Mutating a minibinder against a Roadblock/LAMTOR2 domain protein

The target, a Roadblock/LAMTOR2 domain-containing protein from Bacteria division TA06: MNGGERGPVDYESRLRDAVERVPGAIAASLVGLDGIPLAGHNIEASYEPAVADAELATILSWVARTATSLDIGGLREFMFVADNVTLVARMVGREFFVSIALKSPTVNLGIARVETSRIVSQFEQSLLAG

The starting binder, 91 residues long: EEFTIAVFQLKNGEFLVFLYDEDGGFAVLALAKNFDELIEAATRVVEEAVRKSGISPEEALEQVESSNVDDLSKEQKEILEELLEEVERSQ

Folding the sequences together gives this model.
């Protein structure tokens, strides 16, 4: 009866699937540039997505603002490579981003980058349509 | 027109900021001493990219090798090299 009335994309389910699919992934998040998370999935107790994503949001906000003020294209991808974690992030529209966190040593950054892009495409349709 | 930024956290606590424009075939490098400087460095590399004042991928690699590259982990060096190969292949 209600099968055809399912709502918009289940962001958390899609982020969970990405964490399960990407080797080495420990977390994935959908976050506003204001640092406010919309959805997330984390399987690593020592990892704090809220802290990491807030720091990402700060950097991405400044980069996006600078690119806009200089009237150039935009940020395709952002990576933060630290000793014990690597973050891959991509913008979703102008106001959100997706991040995937990978435990170091990073086994396959290429898969993580492809999966991040795929998730962004899925989320853009839902967030921009709404 | 679109660009990628990769930030490498070095062993000494500094940050290497690497911007590349795959379509343009150039890179911009910056070094930041802490997180506050990282934000400034990230905006500066975007400004340099707008001015087309970057360097070739080969020059970028030479700069990394001649500076604090020893503070990069083996994994970080491998990632950086892979990213530079992407820029070269886009030529």
């Amino acid at each position: 009866m209600n099968g055809g009335e399912r709502g918009p994309v289940d962001y958390e389910s899609r982020l969970r699937d990405a964490v399960e699919r990407v080797p080495g992934a420990i977390a994935a998040s959908l976050v506003g540039l204001d640092g406010i998370p919309l959805a997330g999935h984390n399987i690593e107790a020592s990892y704090e997505p809220a802290v990491a994503d807030a720091e990402l949001a700060t950097i991405l906000s400044w980069v996006a603002r600078t690119a806009t003020s200089l009237d150039i294209g935009g940020l395709r991808e952002f990576m933060f490579v630290a000793d014990n974690v690597t973050l891959v992030a991509r913008m979703v529209g102008r106001e959100f981003f997706v991040s995937i966190a990978l435990k170091s040593p990073t086994v396959n950054l290429g898969i993580a980058r492809v999966e991040t892009s795929r998730i962004v495409s899925q989320f853009e349709q839902s967030l921009l349509a709404g | 027109e679109e660009f990628t930024i990769a930030v490498f956290q070095l062993k000494n606590g500094e940050f290497l900021v690497f911007l590349y424009d795959e379509d343009g075939g150039f890179a911009v490098l910056a070094l930041a001493k802490n997180f506050d400087e990282l934000i400034e460095a990230a905006t500066r590399v975007v400004e340099e990219a707008v001015r087309k004042s970057g360097i070739s991928p080969e020059e970028a690699l030479e700069q990394v090798e001649s500076s604090n590259v020893d503070d990069l982990s083996k994994e970080q060096k491998e990632i950086l090299e892979e990213l530079l190969e992407e820029v070269e292949r886009s030529q």

The site centered on the target's Glu77–Val81 strand, which paired with the binder's first strand. Beside it, the target's Ile59, Trp62, Val63 and Leu70 formed a hydrophobic surface under the binder's first helix, while the binder's third helix reached the target's Pro105 and Arg113.

All structures and mutation effects here were inferred computationally, not measured. Each design was made from the best so far, called the reference, and compared with it. Mutated residues are the binder's, and their contact partners are the target's.

The first design put tryptophan in place of Glu2 and Phe3, lysine in place of Thr4 and valine in place of Phe8. Glu2 had formed a salt bridge with Arg76, Phe3 had nestled among Val63, Ala67, Ile72 and Leu75, Thr4 had touched Glu77, and Phe8 had touched Val81. This variant was predicted to bind far less avidly. No reliable complex emerged, so the cause remained unclear.

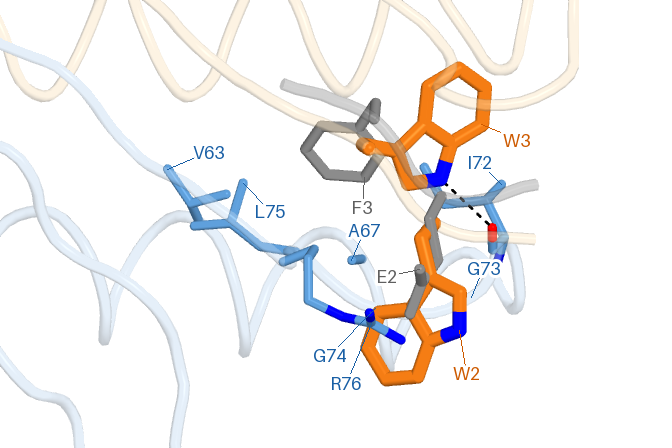
Tryptophans at binder positions 2 and 3 near the target's Val63 and Arg76, with old side chains gray, new ones orange and target residues blue. These views use one predicted model apiece and draw its polar contacts as dashes; only those that persist from model to model count as bonds in the text.

Next came valine in place of Gln9, which had touched Ala82 and made a backbone hydrogen bond with Val81. The mutation was computed to be binding-neutral. Valine added contact with Phe80 and kept the backbone bond, which probably mattered more than the side chain.

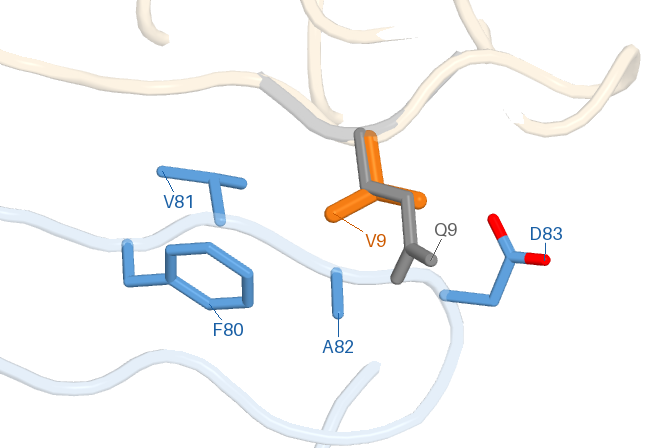
Valine in place of Gln9, beside the target's Phe80–Asp83.

With arginine in place of Glu2, the salt-bridge partner of Arg76, the target was expected to be held about equally tightly. Arginine only grazed Gly74 and Arg76. Tolerance of a charge reversal suggested that this bridge contributed little.

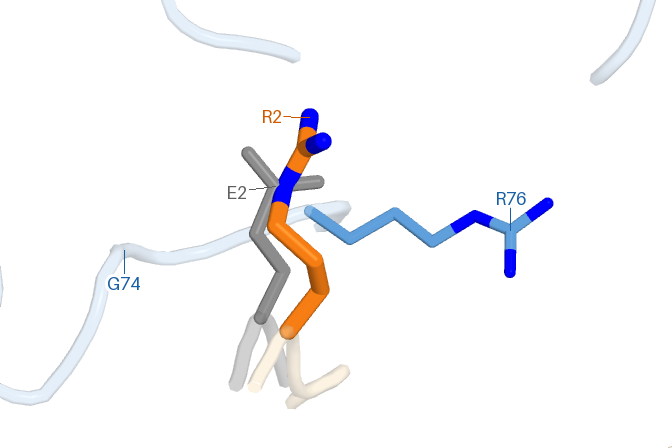
Arginine in place of Glu2, near the target's Gly74 and Arg76.

Asparagine in place of Thr4, which had rested against Glu77, favored binding in the prediction and became the reference. Its amide hydrogen-bonded to the Glu77 backbone, plausibly securing the strand pairing. The binder's Tyr20 also switched its hydrogen bond from Arg113 to Glu77.

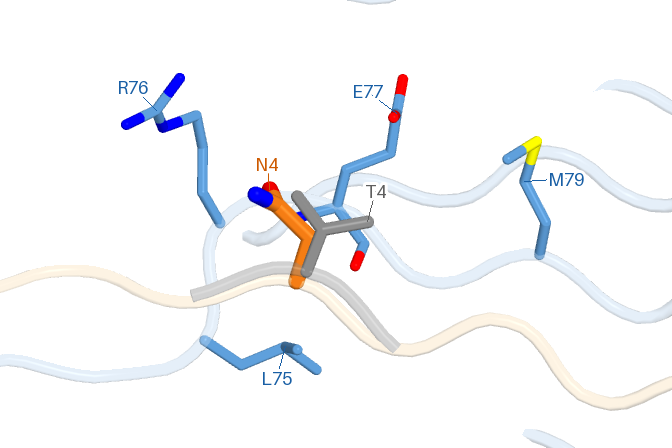
Asparagine in place of Thr4, by the target's Arg76 and Glu77.

Another design tried alanine in place of Gln9, the neighbor of Val81 and Ala82. The modeled complex suggested essentially unchanged binding. Like valine, alanine kept the backbone bond and touched Phe80, again implying that glutamine was dispensable.

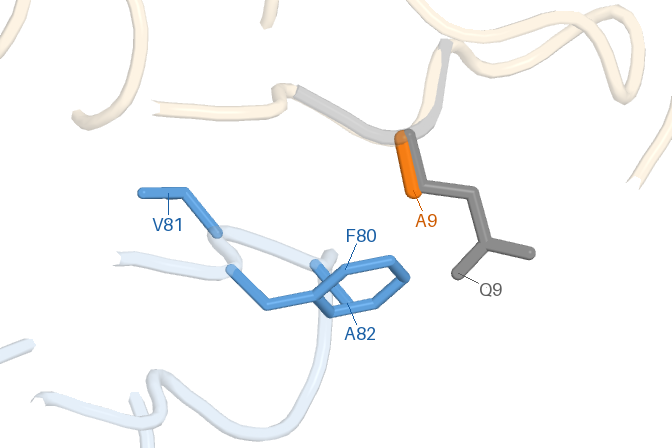
Alanine in place of Gln9, against the target's Phe80–Ala82.

Alanine in place of Gln9 was then combined with tyrosine in place of Phe8, isoleucine in place of Ala42 and alanine in place of Val50. Phe8 had contacted Val81, Ala42 had brushed Ile59 and Val63, and Val50 had covered Leu70 and Ile72. Together they made predicted binding weaker. The new residues kept similar partners, but the binder's Phe35 lost Glu55 and Ile59, perhaps because the helix shifted. Ala9, neutral alone, was the least likely cause.

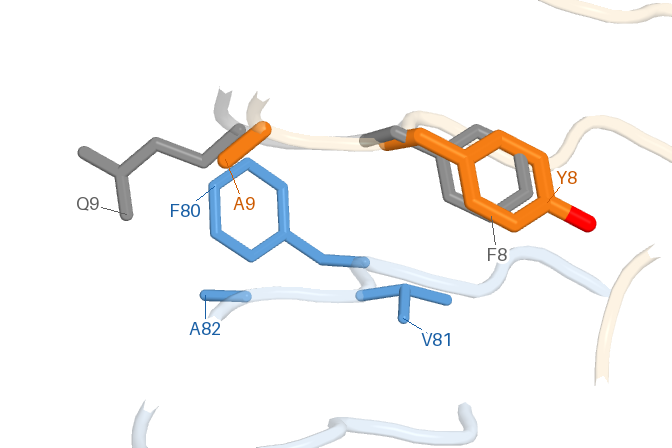
Tyrosine and alanine at binder positions 8 and 9, beside the target's Phe80–Ala82.

The next design had phenylalanine in place of Ala6, isoleucine in place of Val7, serine in place of Val46 and aspartate in place of Glu86. The originals had contacted Met79, Phe78 and Phe80, Thr66, and Arg113, respectively. It was predicted to bind much less avidly. The strand pairing and salt bridge survived, but Ser46 made only glancing contacts. A small polar group may have suited that largely hydrophobic patch poorly, though crowding along the strand was also possible.

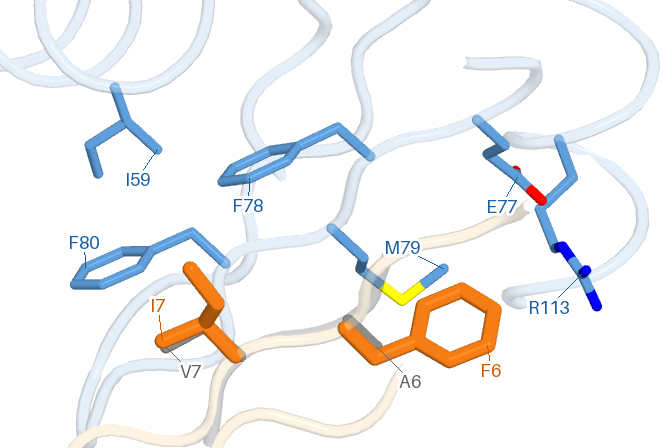
Phenylalanine and isoleucine at binder positions 6 and 7, near the target's Ile59 and Phe78–Phe80.

Histidine in place of Glu75, which had leaned on Pro105, was modeled as binding-neutral. The ring additionally touched Thr106 and hydrogen-bonded to its backbone, while the binder's Tyr20 lost its bond to Glu77. These changes may have offset each other.

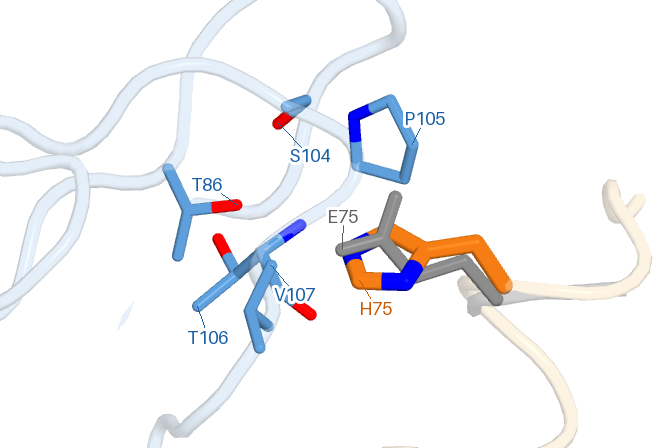
Histidine in place of Glu75, at the target's Ser104–Val107 loop.

With serine in place of Glu1, which had hardly reached Gly73 and Gly74, the predicted grip stayed about the same. Serine was just as peripheral, as might be expected at a chain end.

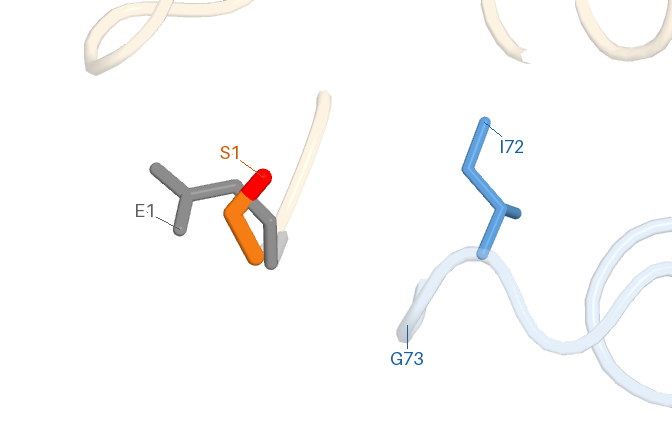
Serine in place of Glu1, near the target's Ile72 and Gly73.

Asparagine in place of Glu75, next to Pro105, had a neutral influence on computed binding. It too bonded to the Thr106 backbone, so this position apparently accepted various polar groups.

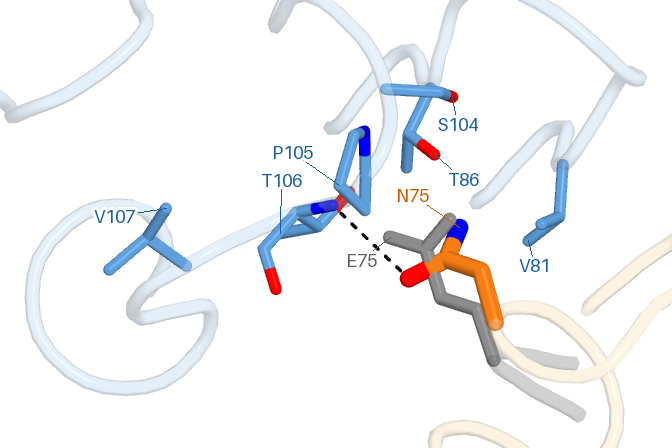
Asparagine in place of Glu75, near the target's Pro105 and Thr106.

Then came glutamate in place of Leu38, which had packed against Ile59. The modeled complex suggested much looser binding. Glutamate sat in marginal contact with Ile59, Phe78 and Phe80, and the binder's Thr43 lost Trp62. Stripping water from a carboxylate among greasy residues, with no countercharge, was the likely cost.

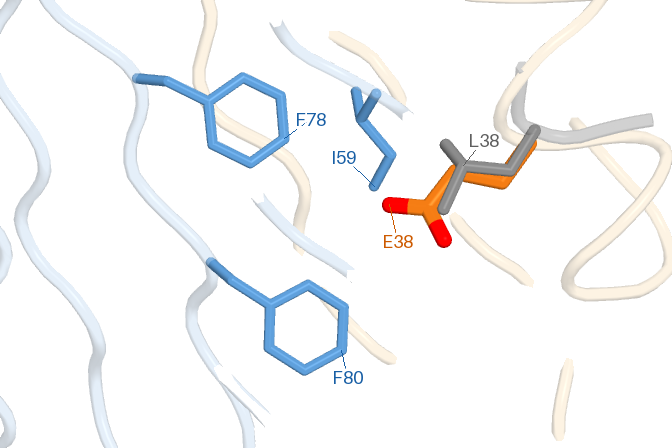
Glutamate in place of Leu38, facing the target's Ile59, Phe78 and Phe80.

A design with leucine in place of Phe3 and Val7, tyrosine in place of Phe35 and isoleucine in place of Val50 followed. Phe3 had spanned Val63, Ala67 and Leu75, Val7 had met Phe78 and Phe80, Phe35 had covered Glu55 and Ile59, and Val50 had touched Leu70 and Ile72. The set made predicted binding far weaker. Leu3 kept its backbone bonds but packed only against Ile72, and Tyr35 lost Glu55. An underfilled pocket at position 3 was a plausible, unisolated cause.

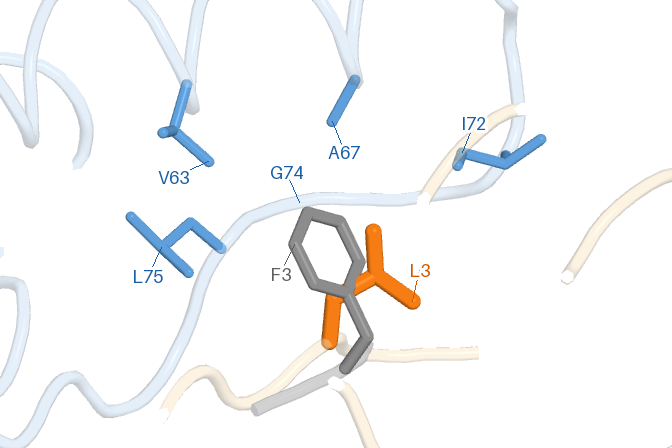
Leucine in place of Phe3, among the target's Val63, Ala67, Ile72 and Leu75.

Another used histidine in place of Phe35, leucine in place of Glu47, asparagine in place of Gln76 and lysine in place of Glu86. These had engaged Glu55 and Ile59, Leu70, the Val81 backbone, and Arg113, respectively. The variant was expected to bind far less avidly. His35 hydrogen-bonded to Glu55 but left Ile59, Asn76 bonded to Ala82 and Asp83, and Lys86 put positive charge beside Arg113. Repulsion and lost packing may have outweighed the new bonds.

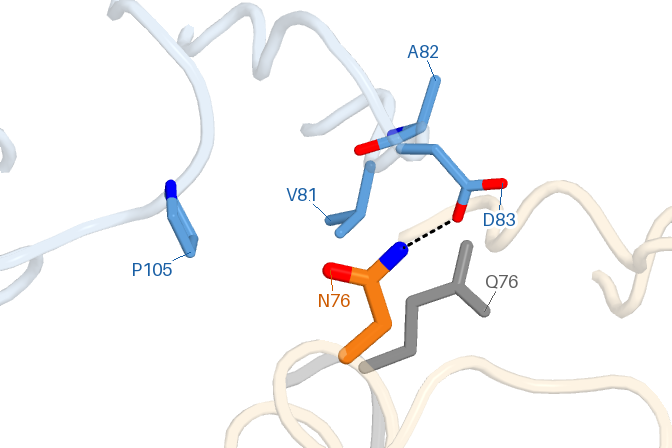
Asparagine in place of Gln76, by the target's Val81–Asp83.

Next were tyrosine in place of Glu1, leucine in place of Glu2 and Phe3, and histidine in place of Phe8. The originals had skimmed Gly73 and Gly74, paired with Arg76, filled the pocket by Val63, and touched Val81, respectively. In the prediction, this greatly hindered binding. Despite extra backbone bonds, Leu3 again packed only against Ile72, and the binder's Asn4 lost its bond to Glu77. The repeat pointed toward Phe3 without proving its role.

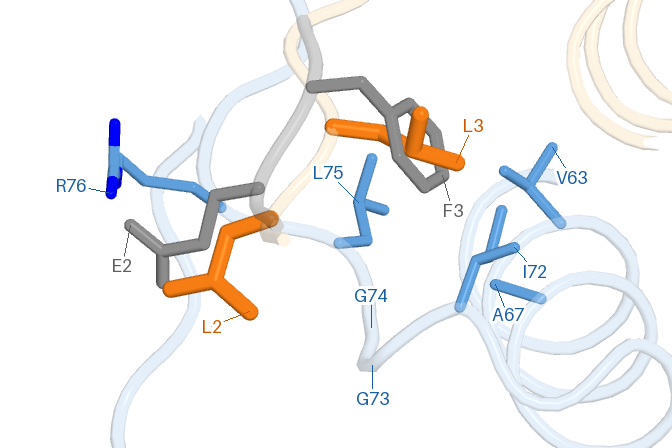
Leucines at binder positions 2 and 3, near the target's Val63 and Ile72–Arg76.

Methionine in place of Glu1 and Glu2 came with valine in place of Asn4 and aspartate in place of Glu86. The old residues had lain by Gly74, Arg76, Glu77 and Arg113, respectively. The target was predicted to be held more weakly. Met1 gained backbone bonds and Asp86 kept its salt bridge, but Val4 could not reproduce asparagine's side-chain hydrogen bond, which may have accounted for part of the drop.

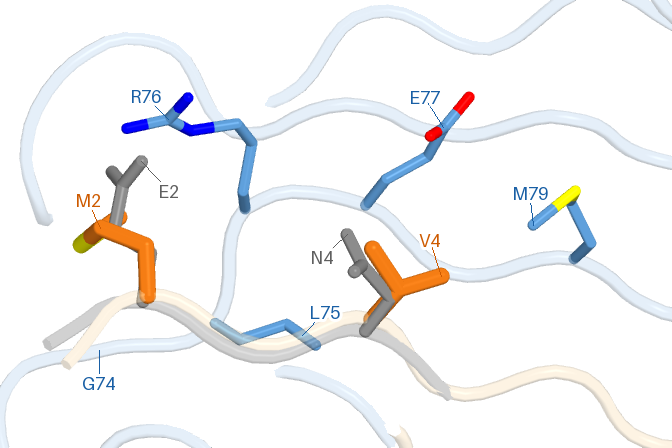
Methionine and valine at binder positions 2 and 4, along the target's Gly74–Glu77.

A further design placed tyrosine in place of Glu2, tryptophan in place of Asn4, glutamine in place of Ile5 and phenylalanine in place of Val50. Glu2 had paired with Arg76 and Asn4 with Glu77, Ile5 had packed among Val63, Leu75 and Phe78, and Val50 against Leu70 and Ile72. The combination strongly disfavored computed binding. No dependable pose was found, so polarity at position 5 and excess bulk could only be suspected.

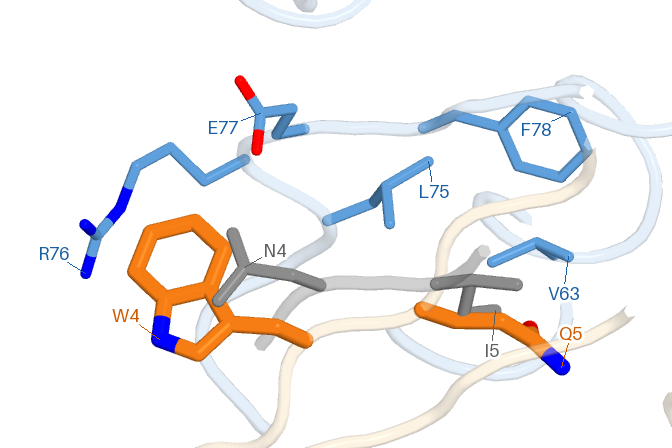
Tryptophan and glutamine at binder positions 4 and 5, overlaid on the reference pose near the target's Val63 and Leu75–Phe78.

Tyrosine in place of Glu2 also appeared with valine in place of Ala27, leucine in place of Val46 and histidine in place of Glu75. Glu2 had paired with Arg76, Ala27 had lacked stable target contact, Val46 had touched Thr66, and Glu75 had touched Pro105. The modeled complex suggested tighter binding, and this became the reference. Tyr2 lay against Gly74 and Arg76, Val27 stayed off the interface, Leu46 extended to Ile72, and His75 hydrogen-bonded to Ser104 and Thr106. Fuller packing may have helped, but no single mutation could be credited, and His75 alone had been neutral.

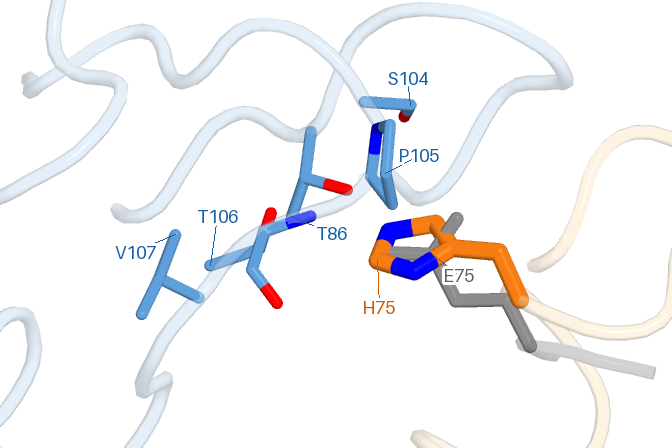
Histidine in place of Glu75, beside the target's Ser104, Pro105 and Thr106.

Leucine in place of Ile39, which had packed against Ile59 and Trp62, made predicted binding essentially no different. It kept both contacts and added a backbone hydrogen bond to Trp62. The two isomers apparently filled this spot comparably.

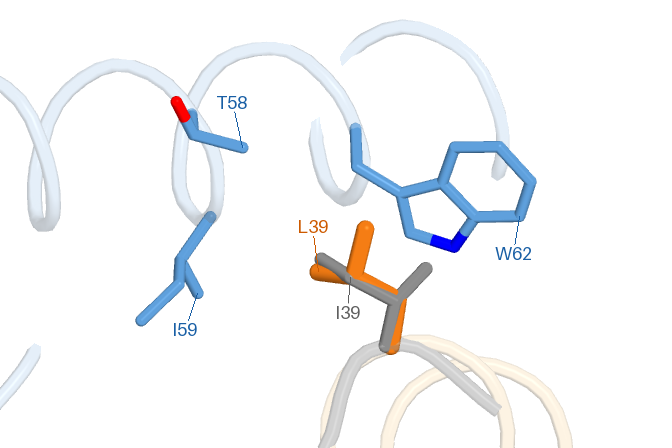
Leucine in place of Ile39, by the target's Thr58, Ile59 and Trp62.

The best design overall, predicted to bind better than the start, therefore carried Tyr2, Asn4, Val27, Leu46 and His75: EYFNIAVFQLKNGEFLVFLYDEDGGFVVLALAKNFDELIEAATRVLEEAVRKSGISPEEALEQVESSNVDDLSKHQKEILEELLEEVERSQ

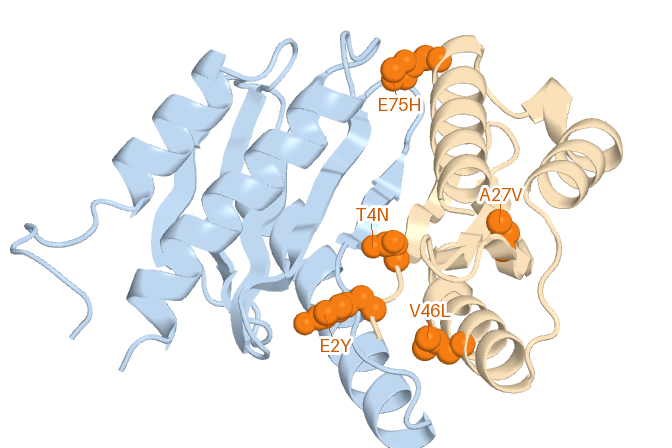
The final complex, with the target pale blue, the binder pale orange and the mutated side chains as orange spheres.

Overall, the predictions favored a binder strand paired with the target's Glu77–Val81, with asparagine at binder position 4 bonding to the backbone. The best design kept the binder's Phe3 in the pocket by the target's Val63, with hydrophobic Ile5 and Val7 alongside, and covered the target's helix with nonpolar side chains at 35, 38, 39, 46 and 50. It also kept an acid at 86 facing the target's Arg113. Binder positions 1, 2, 9 and 75 tolerated the single mutations tried.

The clearest thing to avoid was an acid at binder position 38. Replacing Phe3, putting polar residues at 5 or 46, and putting lysine at 86 all accompanied large predicted losses, though only in combination with other mutations.